A tryptophan on a loop, with a phenylalanine right beside it, sits at the center of this binding site. It belongs to a catechol 2,3-dioxygenase-like enzyme of the lactoylglutathione lyase family from Actinomycetes, the target of a 93-residue minibinder. All structures and binding effects here are model predictions, and experiments might show otherwise.

Target sequence: MKLDAISIITADMPAAVRFYSALGLQLLSGGPDAPHTEFSSGGIRVLLDTEEVVLGIDPEWTRPSGGQAMSLAFDCSSPAAVDSTFAQLTSPGTEGGPIAGVANEPWDAFWGQRYAVITDPDGNTVDLFAALDQQPADG

Starting binder: SIGSLSPEEIFRIYNRVLERNAERWARSGRSQQELVEEAMELLFQEVRREAGSEGEDEEADLRAFKAFARRNAPRIMRRFLRALREARRRLAQ

Predicted starting complex, target first:
């Protein structure tokens, strides 16, 4: 059994597209003006639908509150990539502001990873991490 | 050794560390990175005490604990951030 896709409902498609593009995901279809957008992450699809699309199908839908039931974690492959991705997502952009919220700025975590915690434009928690050292070949 | 504790037992200890400290952390004005690192230090010491390994090879326990924390980093951070958010909410009332 293989995970095929994750679905996210967004209130701000332009910001969500910028966020997931900055993570290096491949845009497969849609874009900032589309009612739905599809990215690829290493064989897993990340699907974005606008709130308008969802309300058209289920008019009683409301955005969940009271805490997160899920989060995402991205291996950035290097500590430098953790920092550059964080800076790109949390700095003001040409669209008039950062597209990610900050929960923890990047730091060298006790457990051997460069680690950061941000939120996507819809408040979903996203971890950015990379090993500080290469894994030993002999284990 | 800390290997005598299951992940569930370690996270139960973590919940206690978080309960004991989250309000103080929320008031402190310290960076959250500093607070996460303190939380891990406190957890490590409590895990060693609960495992009965305080008189044993601390370096081996530390390596095992770092490996545990690395495997469980998303869960560690979700609980840390939830504890801080809850403490901040209570302070705002």
């Amino acid at each position: 059994m293989k995970l095929d896709a994750i679905s996210i409902i967004t209130a701000d498609m332009p910001a969500a597209v910028r966020f997931y593009s900055a993570l290096g995901l491949q845009l497969l279809s849609g874009g900032p003006d589309a009612p739905h957008t599809e990215f690829s992450s290493g064989g897993i699809r990340v699907l974005l639908d606008t709130e308008e699309v969802v309300l058209g199908i289920d008019p009683e839908w409301t955005r969940p509150s009271g805490g997160q039931a899920m989060s995402l974690a991205f291996d950035c492959s290097s500590p430098a990539a953790v920092d550059s991705t964080f800076a790109q997502l949390t700095s003001p952009g040409t669209e008039g502001g950062p597209i990610a919220g900050v929960a923890n700025e990047p730091w060298d975590a006790f457990w051997g990873q460069r680690y950061a915690v941000i939120t996507d434009p819809d408040g979903n928690t996203v971890d950015l991490f990379a090993a500080l050292d290469q894994q030993p070949a002999d284990g | 050794s800390i290997g005598s504790l299951s992940p569930e037992e370690i996270f139960r200890i973590y919940n206690r560390v978080l309960e004991r400290n989250a309000e103080r952390w929320a008031r402190s004005g310290r960076s959250q990175q500093e607070l996460v690192e303190e939380a891990m230090e406190l957890l490590f010491q409590e895990v060693r005490r609960e495992a009965g390994s305080e008189g044993e090879d601390e370096e081996a326990d530390l390596r095992a604990f770092k490996a545990f924390a690395r495997r469980n980093a998303p869960r560690i951070m979700r609980r840390f951030l939830r504890a801080l958010r809850e403490a901040r909410r209570r302070l705002a009332q």

The binder's second and third helices meet the target's loop residues F110 and W111 and the nearby strands, which carry W107. Each mutant is built on and compared with the current lead, initially the starting binder.

The first mutant is F65W/P74D, both in helix 3. F65 rests against the target's F110, while P74 only grazes the target's A73, Y115 and D127. The predicted effect is strongly negative, and no reliable bound structure emerges. Tryptophan may crowd F110, or aspartate may repel D127, but the two cannot be judged separately.

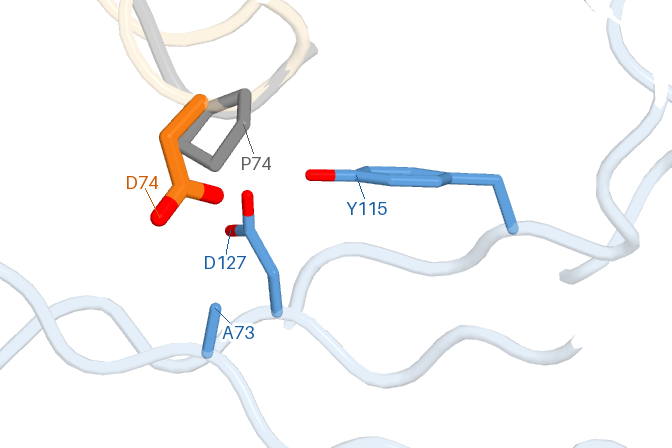
P74D is overlaid on the lead's pose near target A73, Y115 and D127, with the old side chain gray, the new one orange and target residues blue. Dashes in these pictures mark polar contacts in a single prediction; the text goes by what most predictions agree on, which may be fewer bonds.

K66E/A69Q changes two helix 3 residues facing the target's loop: K66 lies against F110 and W111, and A69 against W111. This pair has a large negative predicted effect and leaves the binder's placement uncertain. Glutamate offers the rings less hydrocarbon than lysine does, and glutamine may not fit where alanine's methyl group sits.

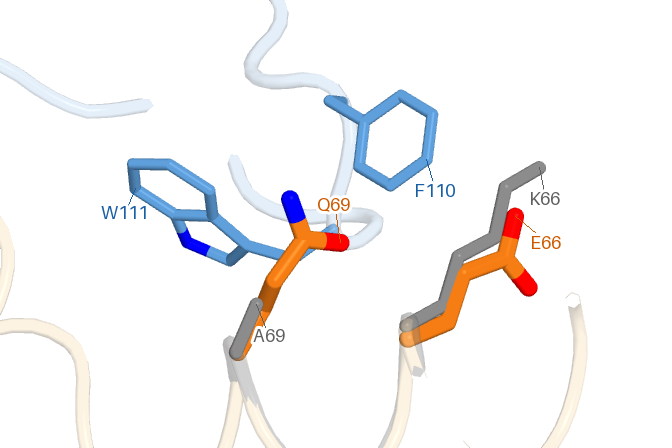
K66E/A69Q is overlaid on the lead's pose beside target F110 and W111.

In helix 2, Q32Y/Q33L replaces neighboring glutamines. Q32 hydrogen bonds to the target's N104 and A103 backbone; Q33 bonds to its E105 backbone and leans on W107. The predicted effect is negative. Y32 and L33 still touch N104 and W107 respectively, but the hydrogen bonds are gone, a plausible cost. Elsewhere, binder A69 gains contact with F110, while V36 and M40 lose W111 and L62 loses F110.

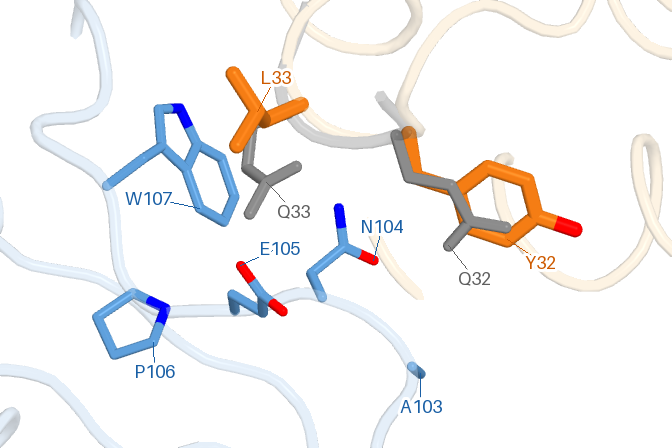
Q32Y/Q33L is shown with the target stretch from A103 to W107.

Q33M/A69Q alters both interface helices, at the glutamine touching target E105 and W107 and the alanine touching W111. Its predicted effect is strongly negative, with no dependable pose to inspect. A69Q has now appeared in two poor mutants, which suggests crowding at W111, though methionine could also contribute by giving up a hydrogen bond.

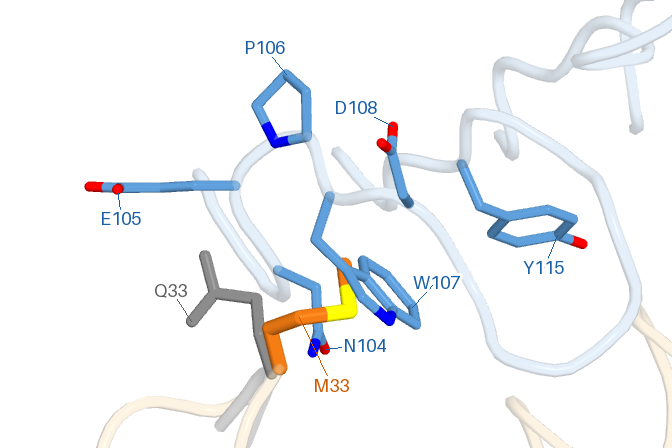
Q33M is overlaid on the lead's pose near target N104 to D108 and Y115.

K66I/A69K returns to the binder's lysine along F110 and W111 and its alanine against W111. The result is a large negative predicted effect, and the binder cannot be placed with confidence. A long, charged side chain at 69 may be hard to accommodate against the tryptophan, although the branched isoleucine could share the blame.

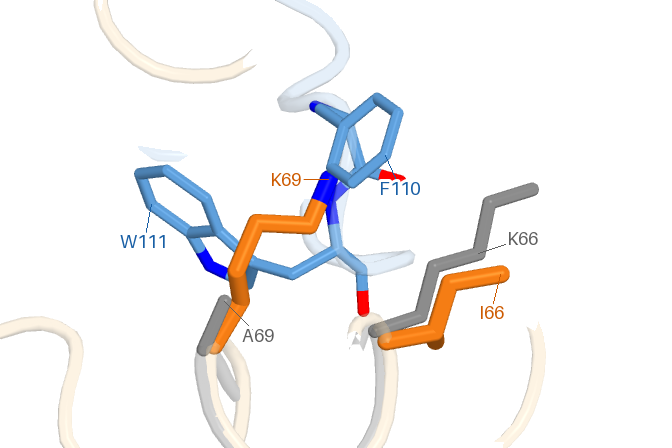
K66I/A69K is overlaid on the lead's pose next to target F110 and W111.

Q33R/K66F swaps the binder's glutamine at target E105 and W107, along with its lysine at the aromatic loop. The predicted effect is sharply negative. Without a trustworthy complex, contacts cannot explain it; both new side chains are bulkier, so either might keep the helices from settling onto the target.

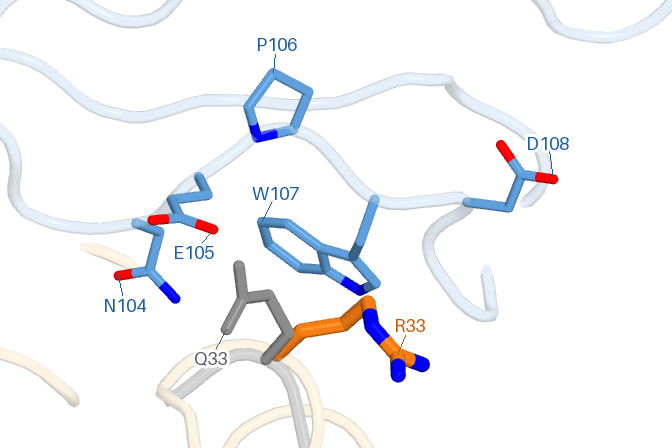
Q33R is overlaid on the lead's pose alongside target N104 to D108.

L81M is a single substitution farther along helix 3, where leucine touches the target's A103 and V117. The predicted effect is neutral. Methionine keeps V117 and loses A103, suggesting that this hydrophobic patch does not demand an exact shape. Leucine stays.

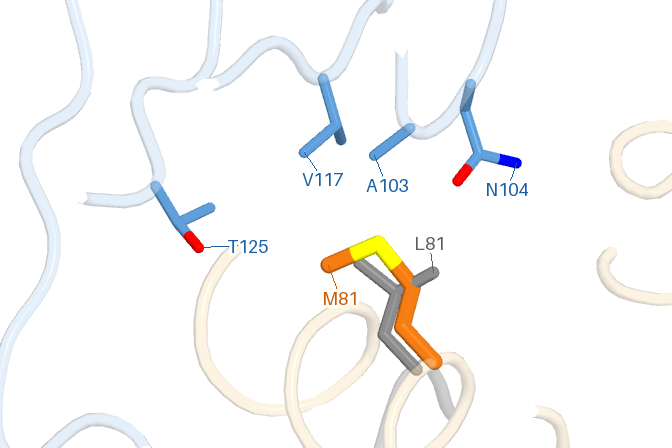
L81M is shown with target A103, N104, V117 and T125.

N72H/A92R changes two helix 3 residues that make no lasting contact with the target. Predicted binding is essentially unchanged. Neither new side chain engages the target either, which probably explains the indifference, and the starting binder remains the current lead.

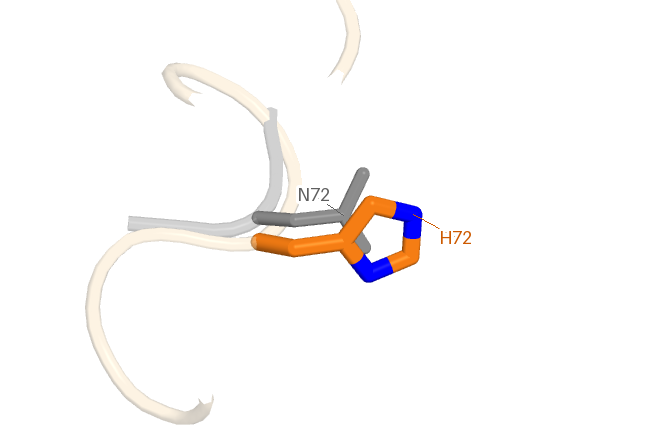
N72H is shown, with no target residue near enough to draw.

E8A/E37N pairs a helix 1 position away from the interface with a helix 2 position within it. E37 hydrogen bonds to target W107 and the F110 backbone, and lies against W107, A109 and F110. Here the predicted effect is positive, and this mutant becomes the current lead.

N37 keeps those hydrogen bonds and adds one to the target's D108 backbone, though its packing narrows to F110. Binder M77 also picks up target N104. Unlike glutamate, asparagine can donate as well as accept hydrogen bonds, which should suit exposed backbone. That makes E37N the likelier contributor, but E8A is not ruled out.

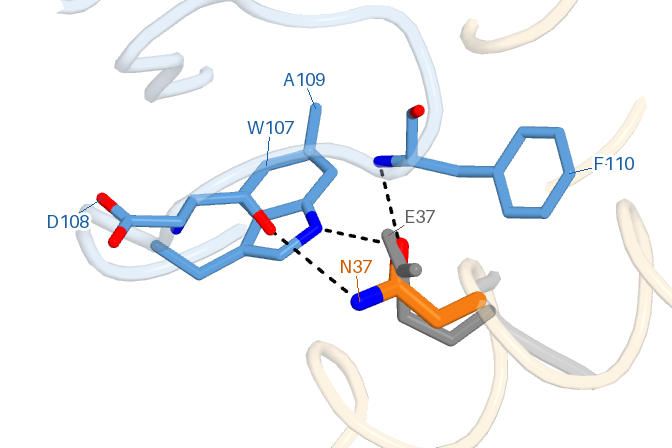
E37N is shown with target W107, D108, A109 and F110.

On this background comes K66I/R70S. K66 spans target F110 and W111, while R70 hydrogen bonds to the W111 backbone and presses against W111 and Q113. The pair's predicted effect is negative. Both replacements touch only W111, the backbone bond disappears, and binder R78 loses its hydrogen bond to target S71. The shorter side chains seem unable to cover the loop as fully.

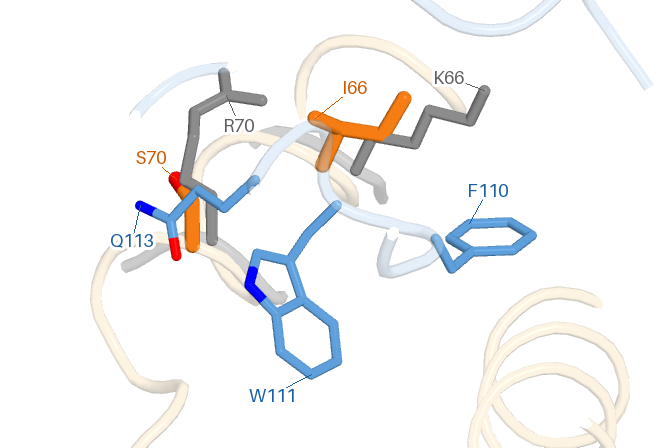
K66I/R70S is shown with target F110, W111 and Q113.

Q33G removes a side chain that, in the current lead, simply rests on target W107. The predicted effect is strongly positive, so Q33G joins E8A/E37N in the lead. The backbone of G33 now hydrogen bonds to W107, and binder N37 gains contact with A109. Glycine usually costs a helix some stability, but here it probably lets helix 2 approach the tryptophan more closely. That fits the poor showing of leucine, methionine and arginine at 33, although each came with a second substitution.

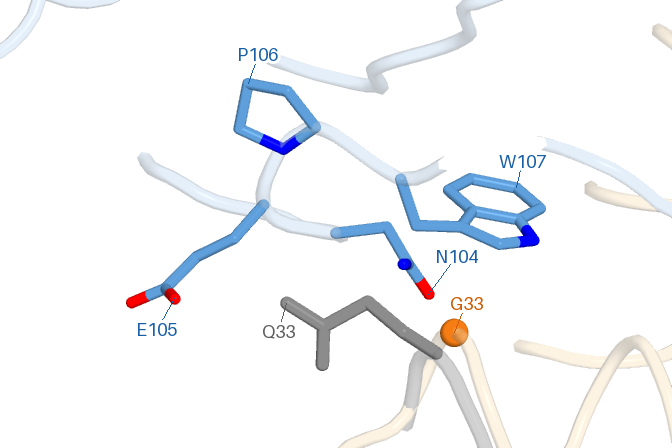
Q33G is shown with target N104, E105, P106 and W107.

V36F/L62T enlarges the helix 2 valine that touches target W107 and W111, and shrinks the helix 3 leucine that touches F110. A large negative predicted effect follows. F36 still meets both tryptophans, but T62 has no stable contact, G33 loses its bond to W107, and N37 no longer nestles against A109 and F110. The phenyl ring may wedge helix 2 away, and losing the leucine may add to the cost.

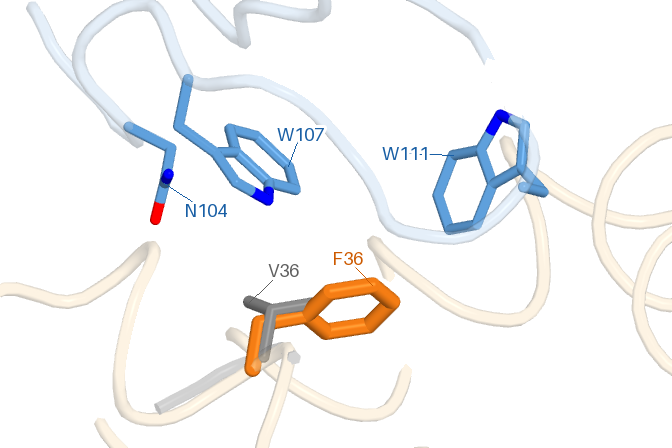
V36F is shown with target N104, W107 and W111.

In M40A/E59R, the helix 2 methionine lies against target F110 and W111, while the helix 3 glutamate has no consistent partner. The predicted effect is neutral, and neither substitution is kept. A40 still reaches both rings and R59 stays unengaged, so methionine's full length appears dispensable.

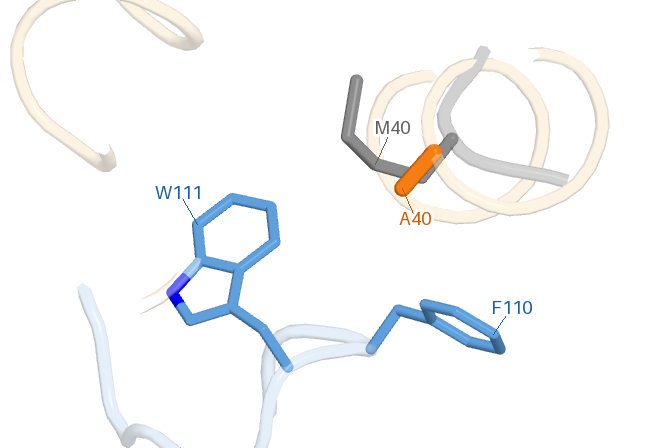
M40A is shown with target F110 and W111.

E59T/L62F changes that same free glutamate and the binder leucine beside target F110. Predicted binding stays about level, leaving the lead as it is. F62 preserves the F110 contact and T59 makes no steady one. An aromatic ring seems to serve about as well as leucine here.

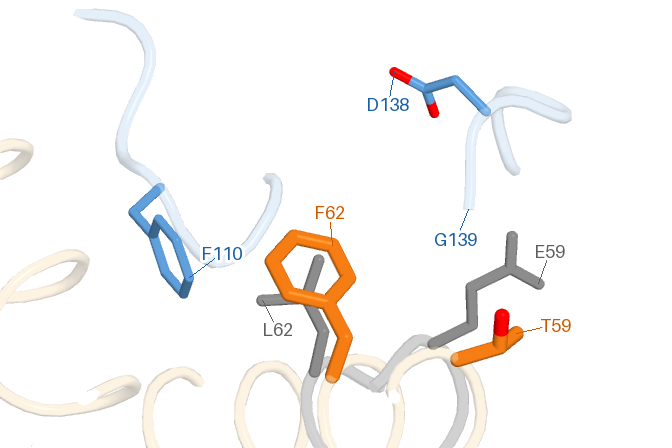
E59T/L62F is shown with target F110, D138 and G139.

L62Y replaces only the leucine next to target F110. There is no appreciable predicted effect, and leucine is retained. Tyrosine also lies against F110, supporting the idea that this position accepts several large, mostly hydrophobic side chains.

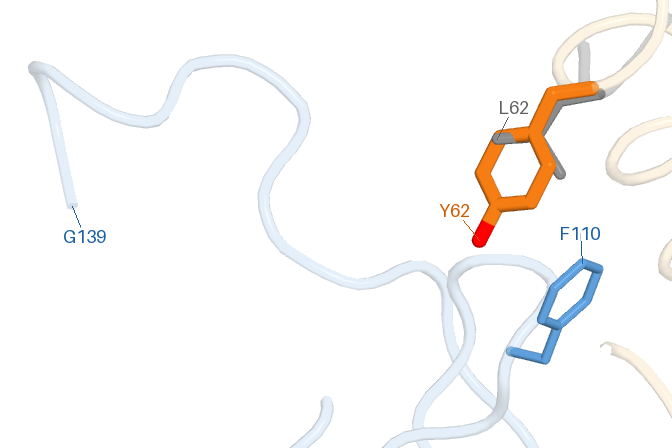
L62Y is shown with target F110 and G139.

E59Y puts a ring in place of the helix 3 glutamate that lacks a regular target contact. The predicted effect is neutral, so the lead stands. Like arginine and threonine, tyrosine finds no lasting partner from this position.

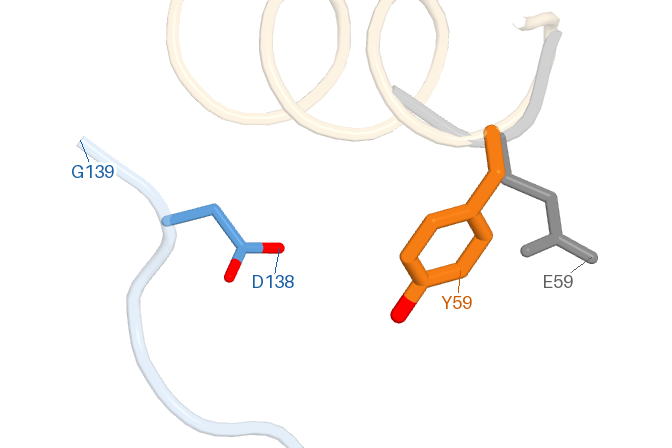
E59Y is shown with target D138 and G139.

The best design of the series is E8A/Q33G/E37N, with a confidently modelled interface and a strongly positive predicted effect relative to the start.

Final binder: SIGSLSPAEIFRIYNRVLERNAERWARSGRSQGELVNEAMELLFQEVRREAGSEGEDEEADLRAFKAFARRNAPRIMRRFLRALREARRRLAQ

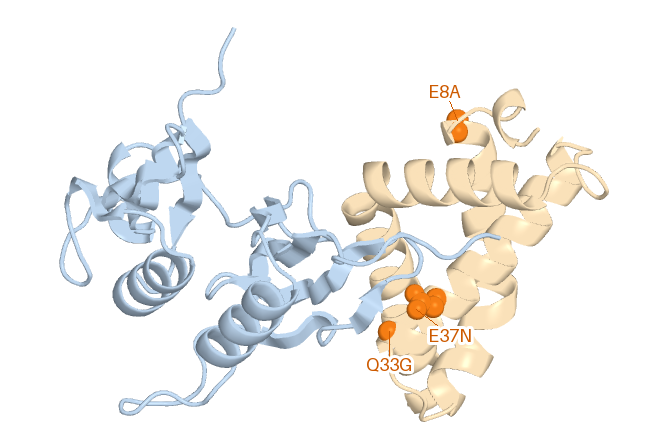
The whole final complex is shown with the target pale blue, the binder pale orange and the E8A/Q33G/E37N positions as orange spheres.

For this target, the predictions favor a binder that fits closely around W107, F110 and W111 and hydrogen bonds to the backbone nearby. On helix 2, that means glycine at 33, the clearest single preference. It probably also means asparagine at 37 to donate and accept hydrogen bonds, a compact hydrophobic residue at 36, and glutamine at 32 to pair with target A103 and N104.

On helix 3, they favor keeping small A69 against W111 and the long K66 and R70 across the loop, though this evidence comes from paired substitutions. Binder M77, never varied, bridges the target's two tryptophans, N104, Y115 and V117. There is more freedom elsewhere on the binder: 40 accepts methionine or alanine, 62 leucine, phenylalanine or tyrosine, and 81 leucine or methionine, while 59, 72 and 92 seem to matter little. The changes to avoid, as far as the predictions go, are added bulk at 33, 36 or 69 and shorter side chains at 66 and 70.